The site on this target, an ERCC4 domain-containing protein from Staphylothermus marinus, posed a mixed chemical problem. A strand edge offered backbone hydrogen bonds, while around it lay acidic groups and nonpolar surfaces, each calling for a different kind of partner. Every structure and binding outcome described here came from computation, not experiment.

Target sequence (possibly one domain of the protein): MGFCDYIVSVDEYFVGVERKTPSDFANSVIDNRVFNQAYMLSIIFPRSYILIEGFMFEAQAFSNFPRRAYIGALVSLSLKTAPHGQRGSVSIISVETKSDVITFLELLNKQLEEKDFTNL

Starting minibinder: RKSFIIDLDSDPYVIIFWTGDGEKEIYETPEEIKAILEEFKKFSNLPPDEAVKEIKKLFKKFKKIFFNN

Folding the sequences together gives this model.
């Protein structure tokens, strides 16, 4: 098991993208796995994403993870993944479907290339 | 500038390229590249400072294969 599911590259600039279902996200919050993953992404990549594919209700339905706890985890993770000196950013993004994941990757790749965000 | 996506969630691993027309091309990862990507999976067991060093070496190898052709 690696650090991420996708690597987006523009020349020598690499961005890590970890995909999670809402249930996997919830489970990874419960066992602290997501926080450890975010930390590792932040030291490996200048920019990374945790991409949640699916709907928040799935965590409640399939992992018995309350809505308030889910939102709290998103808030907590966003505060903990802000850049710190030499660490890269880790952003948490939600999309609905696998097709949206592919679209996210395409647009991320194109916008990194077009807008010159790669010089960090 | 050259850009691509490596899909590590697929079996086999694939590399996605964007053409100048915005179309994508998908290729099964060559065996040499697959071996490098398997090394990437092992980095999760290294101390953080060693993992960064190995990732940078990995990206150098990718550069030689993908960008110097």
């Amino acid at each position: 098991m690696g650090f991420c599911d996708y690597i987006v590259s523009v020349d020598e600039y690499f961005v890590g993208v970890e995909r999670k279902t809402p249930s996997d996200f919830a489970n990874s919050v419960i066992d602290n796995r997501v926080f450890n993953q975010a930390y590792m992404l932040s030291i490996i990549f200048p920019r990374s994403y945790i991409l949640i594919e699916g709907f928040m209700f799935e965590a409640q339905a399939f992992s018995n993870f309350p809505r308030r706890a889910y939102i709290g985890a998103l808030v907590s993770l966003s505060l903990k993944t802000a850049p710190h000196g030499q660490r890269g950013s880790v952003s948490i993004i939600s999309v609905e479907t696998k097709s949206d994941v592919i679209t996210f990757l395409e647009l991320l790749n194109k916008q990194l290339e077009e807008k010159d965000f790669t010089n960090l | 500038r050259k850009s691509f996506i490596i899909d590590l969630d697929s079996d086999p691993y694939v590399i996605i390229f964007w053409t100048g027309d915005g179309e994508k091309e998908i290729y099964e990862t060559p065996e040499e590249i697959k071996a490098i990507l398997e090394e990437f999976k092992k980095f999760s067991n290294l101390p953080p400072d060693e993992a960064v060093k190995e990732i940078k070496k990995l990206f150098k190898k990718f550069k030689k294969i993908f960008f110097n052709n």

At the start, the binder's first strand and adjoining loops paired with the backbone of target Asp5, Ile7, Ser9 and Asp11. Its helices rested against target Phe3, Phe14, Met40, Ile43 and Ile44. All substitutions below were in the binder.

## Variant 1

Phe4Val + Phe40Tyr lowered predicted affinity. Binder Phe4, on the first strand, had paired with and packed against target Ser9, while Phe40, on the first helix, lay against target Phe3. The variant yielded no reliable bound structure, leaving the responsible substitution unclear.

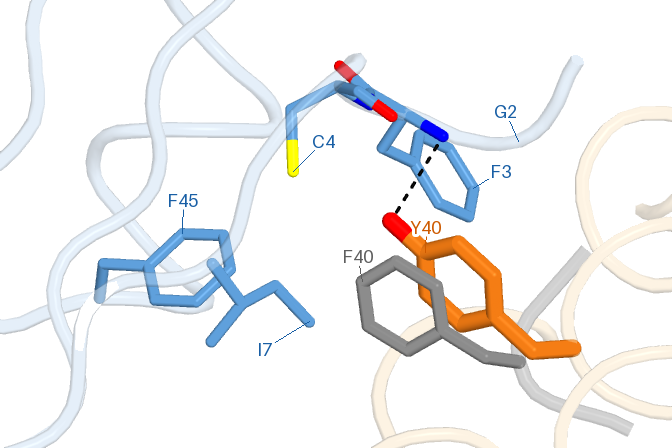
Phe40Tyr near target Phe3, Ile7 and Phe45, with the old side chain gray, the new one orange and target residues blue. Dashes in these pictures mark polar contacts in a single prediction; the description keeps to bonds found in a majority of the models.

## Variant 2

Phe59Met + Phe67Tyr left predicted affinity essentially unchanged. On the second helix, Met59 kept target Phe14 and traded target Phe45 for Ile44. Tyr67 added hydrogen bonds to target Ser9 and the Asp11 backbone, and binder Asn69 reached target Glu12. The extra bonds brought no net benefit, so the starting design remained the current lead.

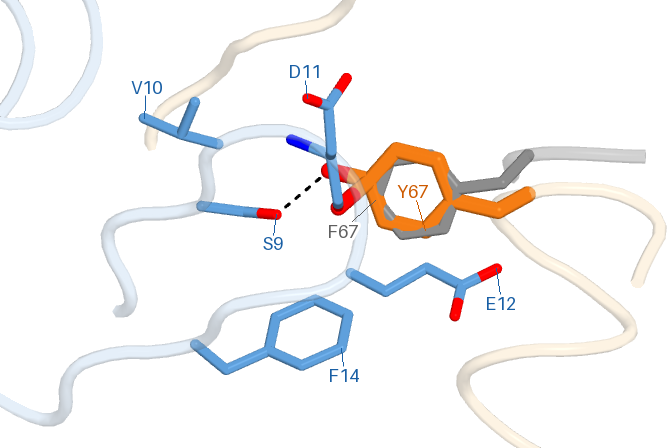
Phe67Tyr near target Ser9, Asp11 and Phe14, with the old binder overlaid on the new pose.

## Variant 3

Predicted affinity fell with Leu8Val + Pro48Tyr. Binder Leu8, just past the first strand, had bonded to the target Asp5 backbone and packed against Ile7; Pro48, on the second helix, had touched target Met40. No dependable pose emerged to separate their effects.

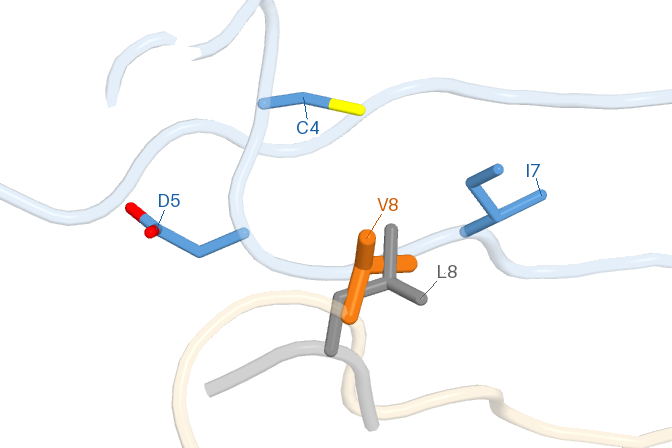
Leu8Val near target Cys4, Asp5 and Ile7.

## Variant 4

With Ala51Val + Phe59Arg, predicted affinity dropped. Val51 reached target Ile43, but binder Val52 lost that same contact. Arg59 kept target Phe14 and bonded to the Ile44 backbone, while giving up Phe45. A charge may have suited this nonpolar patch poorly.

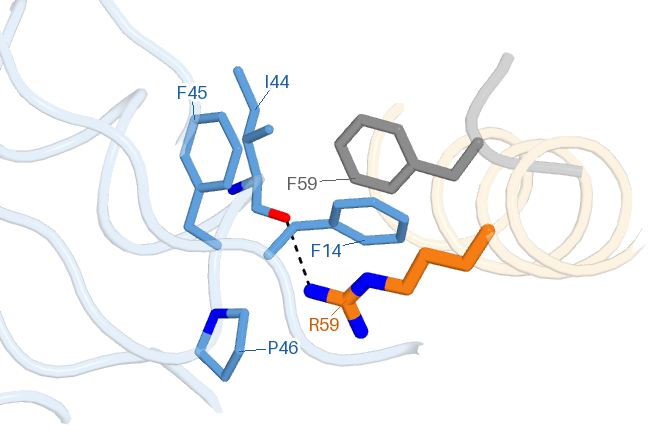
Phe59Arg near target Phe14, Ile44 and Phe45.

## Variant 5

Ile55Asn + Phe59Met raised predicted affinity and became the current lead. Asn55, on the second helix, preserved packing against target Ile44 and added a hydrogen bond to the target Ile43 backbone, which isoleucine's side chain cannot make. Met59 held target Phe14 but not Phe45, and binder Asn69 again reached target Glu12. Since variant 2 also had Met59, the amide was the likelier contributor, though it was never tested alone.

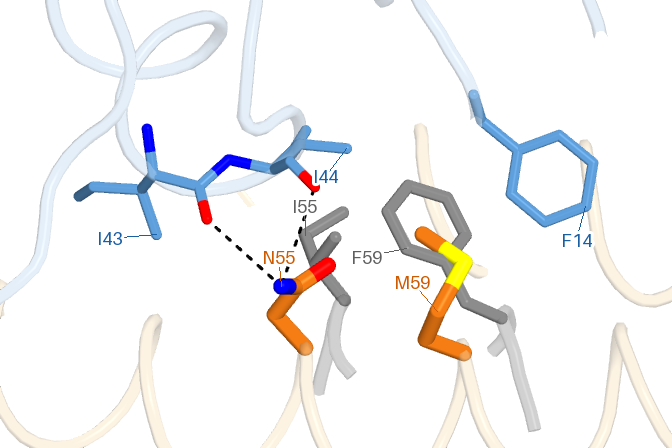
Ile55Asn + Phe59Met near target Phe14, Ile43 and Ile44, with the old binder overlaid on the new pose.

## Variant 6

Phe4Met + Asp9Leu sent predicted affinity sharply down, and no trustworthy pose remained. The pair removed the ring beside target Ser9 and the loop carboxylate that had formed a salt bridge with target Arg19. Easing possible repulsion from target Asp5 apparently did not compensate.

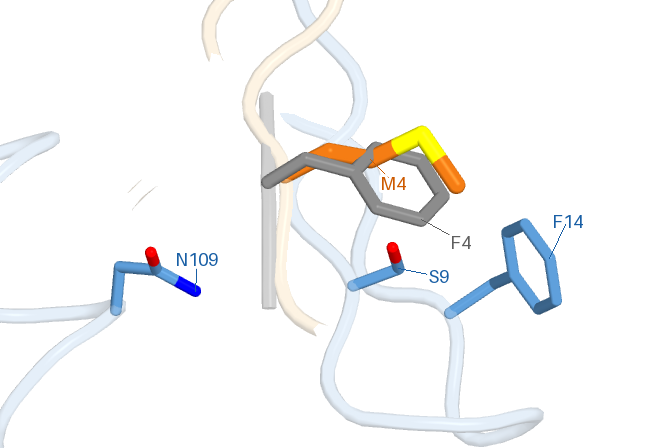
Phe4Met near target Ser9, Phe14 and Asn109.

## Variant 7

Predicted affinity also fell steeply with Phe4Tyr + Ile6Met. The original residues had paired with target Ser9 and Ile7, respectively, and the variant could not be docked convincingly. Either the added hydroxyl or the loss of strand-favoring branching may have disturbed the pairing.

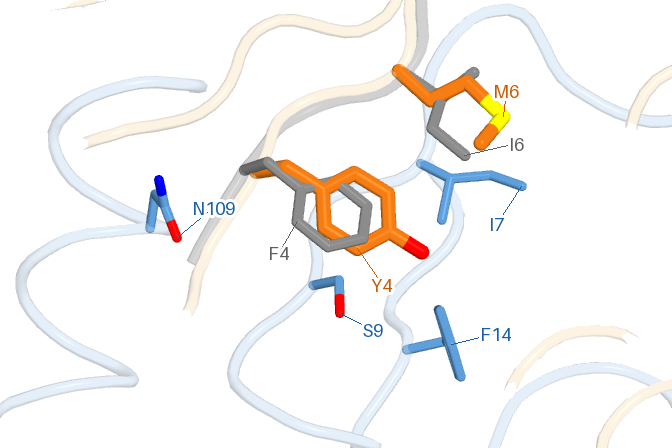
Phe4Tyr + Ile6Met near target Ile7, Ser9 and Phe14.

## Variant 8

Ser44Arg reduced predicted affinity. On the first helix, serine had only grazed target Met40, and arginine merely brushed target Met1 and Gly2. The long, charged side chain found no firm partner in this pose.

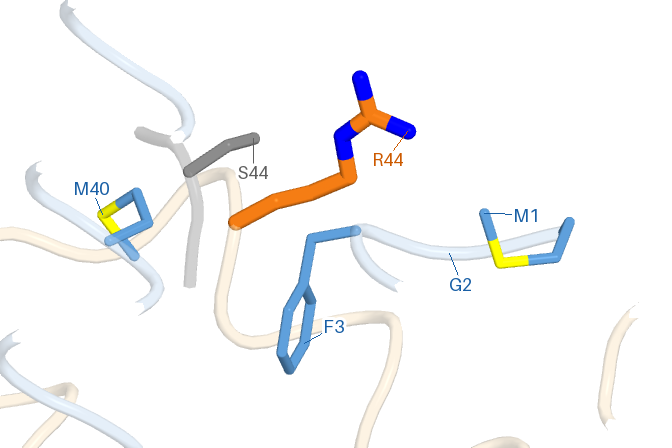
Ser44Arg near target Met1, Gly2 and Met40.

## Variant 9

Predicted affinity rose with Trp18Ile + Gly20Lys, which was carried forward. Ile18, on the second strand, packed against target Glu106 as tryptophan had, and loop position 20 still made no lasting contact. Binder Lys24 gained a salt bridge with target Glu106, perhaps because the smaller residue left it room.

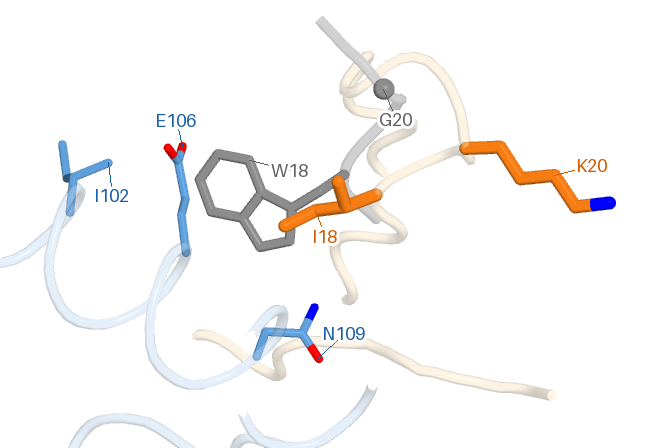
Trp18Ile + Gly20Lys near target Ile102, Glu106 and Asn109.

## Variant 10

Leu8Asn + Phe67Trp brought predicted affinity down. Asn8 bonded to the target Cys4 backbone but surrendered packing against target Phe3, Cys4 and Ile7. Trp67 stayed on target Asp11 and Glu12, adding a bond to the Asp11 backbone. Binder Ile5, Ile18 and Val52 also lost contacts, so lost packing may have outweighed the polar gains.

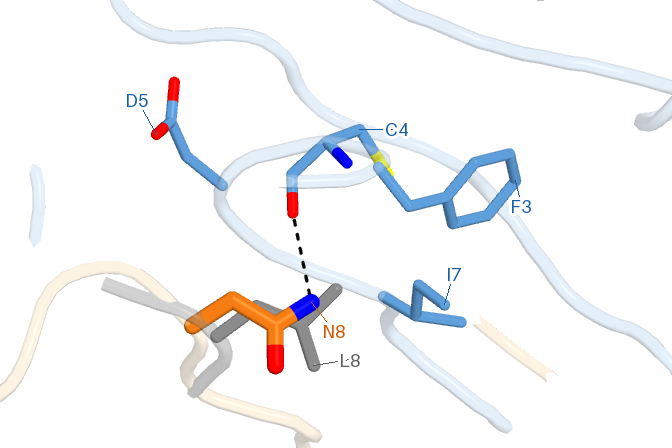
Leu8Asn near target Phe3, Cys4 and Ile7.

## Variant 11

Ser44Arg + Lys56Glu increased predicted affinity and became the current lead. This time Arg44 hydrogen-bonded to target Asn36 and packed against Met40, where serine had hardly engaged. Binder Leu8 and Leu37 picked up target Met1, while position 56, on the second helix, had no stable contact before or after. The contrast with variant 8 could reflect Glu56, the intervening substitutions, or both.

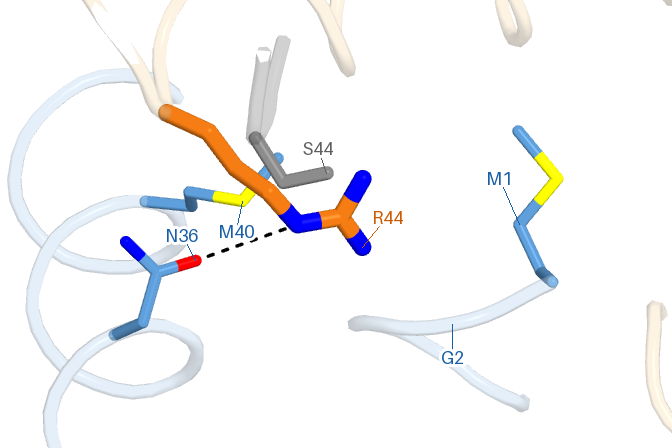
Ser44Arg near target Met1, Asn36 and Met40.

## Variant 12

A large fall in predicted affinity followed Phe4Met + Phe67Val. Binder Phe4 had covered target Ser9 and Phe14, and Phe67 had rested on target Asp11 and Glu12. Without both rings no credible complex formed, as with every earlier replacement of Phe4.

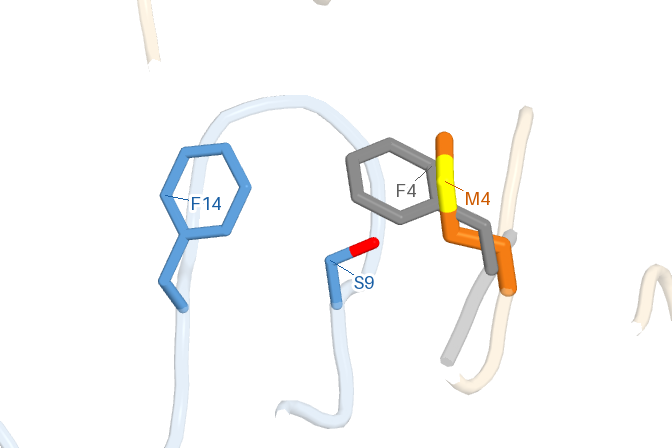
Phe4Met near target Ser9 and Phe14.

## Variant 13

Arg1Ser lifted predicted affinity and was kept. The terminal arginine had formed a salt bridge with target Asp11, whereas serine only skimmed target Asp11 and Glu113. Elsewhere, binder Asn55 and Lys63 gained bonds to the backbone of target Ile44 and Glu12, respectively. The bridge appeared dispensable, and its removal may have let the second helix settle better.

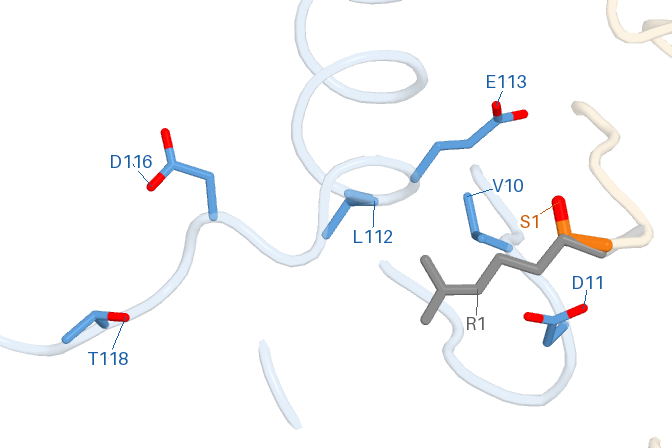
Arg1Ser near target Asp11 and Glu113.

## Variant 14

Predicted affinity fell markedly with Ala35Gly + Lys60Arg. Neither helical position held the target before or after. Binder Phe4 lost target Phe14, and Leu8 and Leu37 lost target Met1, although Ser3 and Ile5 gained packing. Glycine may have loosened the first helix, but the contacts did not establish a cause.

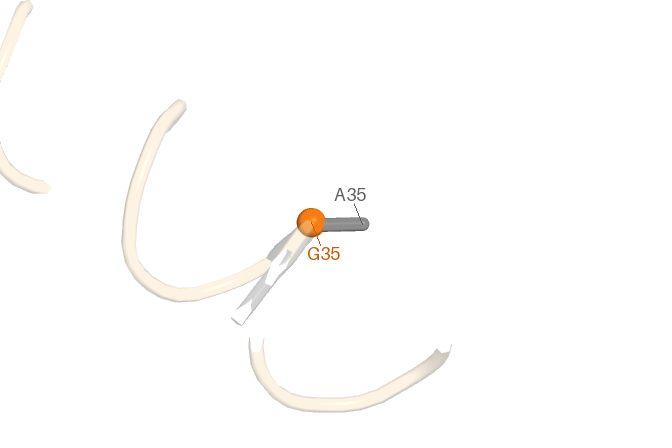
Ala35Gly with the old binder overlaid on the new pose and no target residue close enough to draw.

## Variant 15

Ile6Leu + Lys60Arg cut predicted affinity substantially. Leu6 retained isoleucine's pairing and packing with target Ile7, and Arg60 stayed out of contact. Binder Phe4, Phe43 and Lys63 lost their respective contacts with target Phe14, Ile43 and the Glu12 backbone. Arg60 was shared with variant 14, but neither variant isolated it.

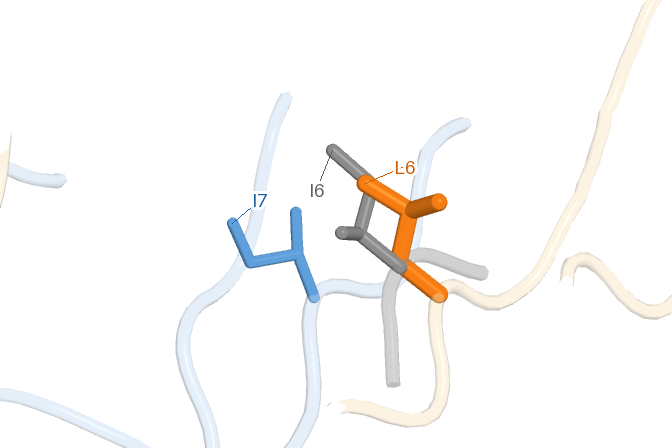
Ile6Leu beside target Ile7.

## Variant 16

Asn45Ser + Asp49Val made little difference to predicted affinity. Neither position, one on each helix, engaged the target in either form, and the current lead stood.

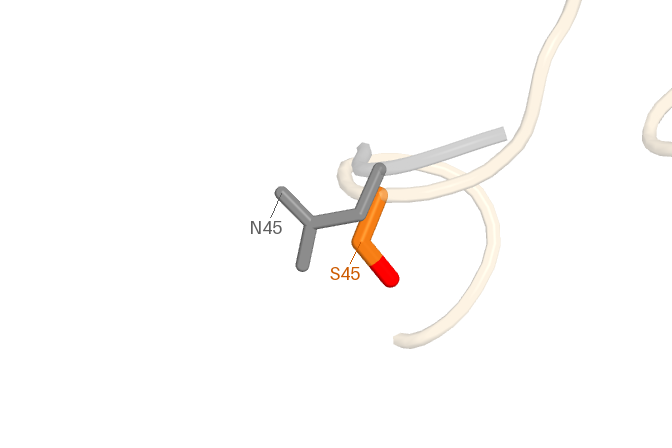
Asn45Ser, with no target residue close enough to draw.

## Variant 17

With Leu8Tyr + Pro48Glu, predicted affinity plunged. Tyr8 kept target Asp5 and Ile7 but lost Met1. Glu48 kept target Tyr39 and added Ile43 and a salt bridge with target Arg87. Binder Asp9 exchanged its backbone pairing with target Asp5 for contacts with target Tyr6 and Lys98, suggesting that new salt bridges could not offset a frayed strand pairing.

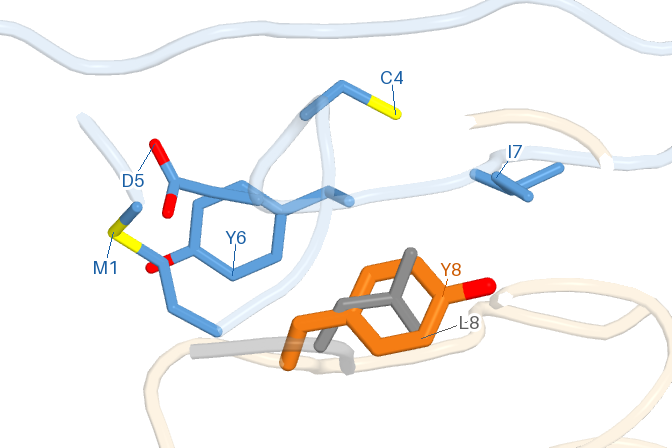
Leu8Tyr near target Met1, Asp5 and Ile7.

## Variant 18

Leu46Phe + Pro48Ala produced a steep decline in predicted affinity. Phe46 lost the hydrogen bond from the binder backbone to target Tyr39, although Ala48 still packed there. Binder Phe4 lost target Phe14, and Leu37 lost target Met1. Altering the turn between the helices may have shifted both.

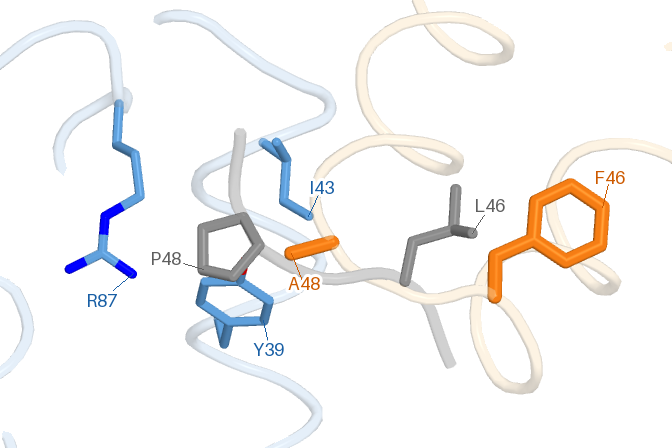
Leu46Phe + Pro48Ala near target Tyr39, Ile43 and Arg87.

## What the target asked of a binder

The best design was variant 13, carrying Arg1Ser + Trp18Ile + Gly20Lys + Ser44Arg + Ile55Asn + Lys56Glu + Phe59Met. Its predicted affinity was far above the start's, and its interface was modelled with confidence.

Final sequence: SKSFIIDLDSDPYVIIFITKDGEKEIYETPEEIKAILEEFKKFRNLPPDEAVKENEKLMKKFKKIFFNN

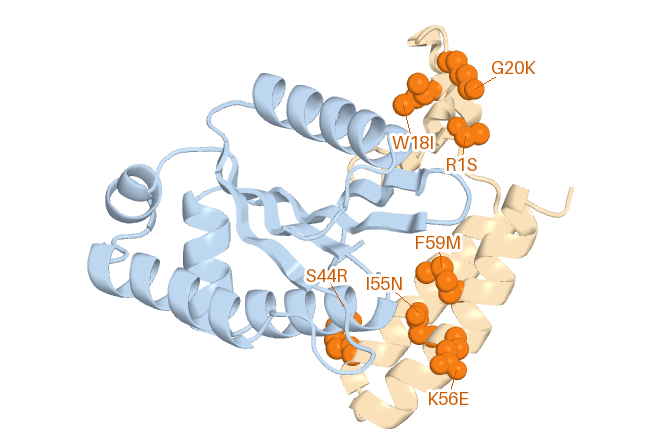
The final complex, with the target pale blue, the binder pale orange and side chains that differ from the start as orange spheres.

The predictions favored unbroken backbone pairing from target Asp5 to Asp11, supported by aromatic binder Phe4, aliphatic Ile6 and Leu8, and acidic Asp9 facing target Arg19. On the helices, they favored nonpolar cover, with binder Leu37 and Phe40 on target Met1 and Phe3, Met59 on target Phe14, and a ring at position 67 over target Asp11 and Glu12. Polar groups suited specific partners: binder Asn55 with the target Ile43 and Ile44 backbone, Lys24 with target Glu106, and Arg44 with target Asn36, the last seen only alongside Glu56. Binder position 1 did better with serine than arginine.

The predictions argued against replacing binder Phe4, Ile6, Leu8 or Pro48, and against arginine at 59 or 60, though all these changes were tested only in pairs. They also disfavored adding hydrogen bonds or salt bridges at the expense of packing or strand pairing.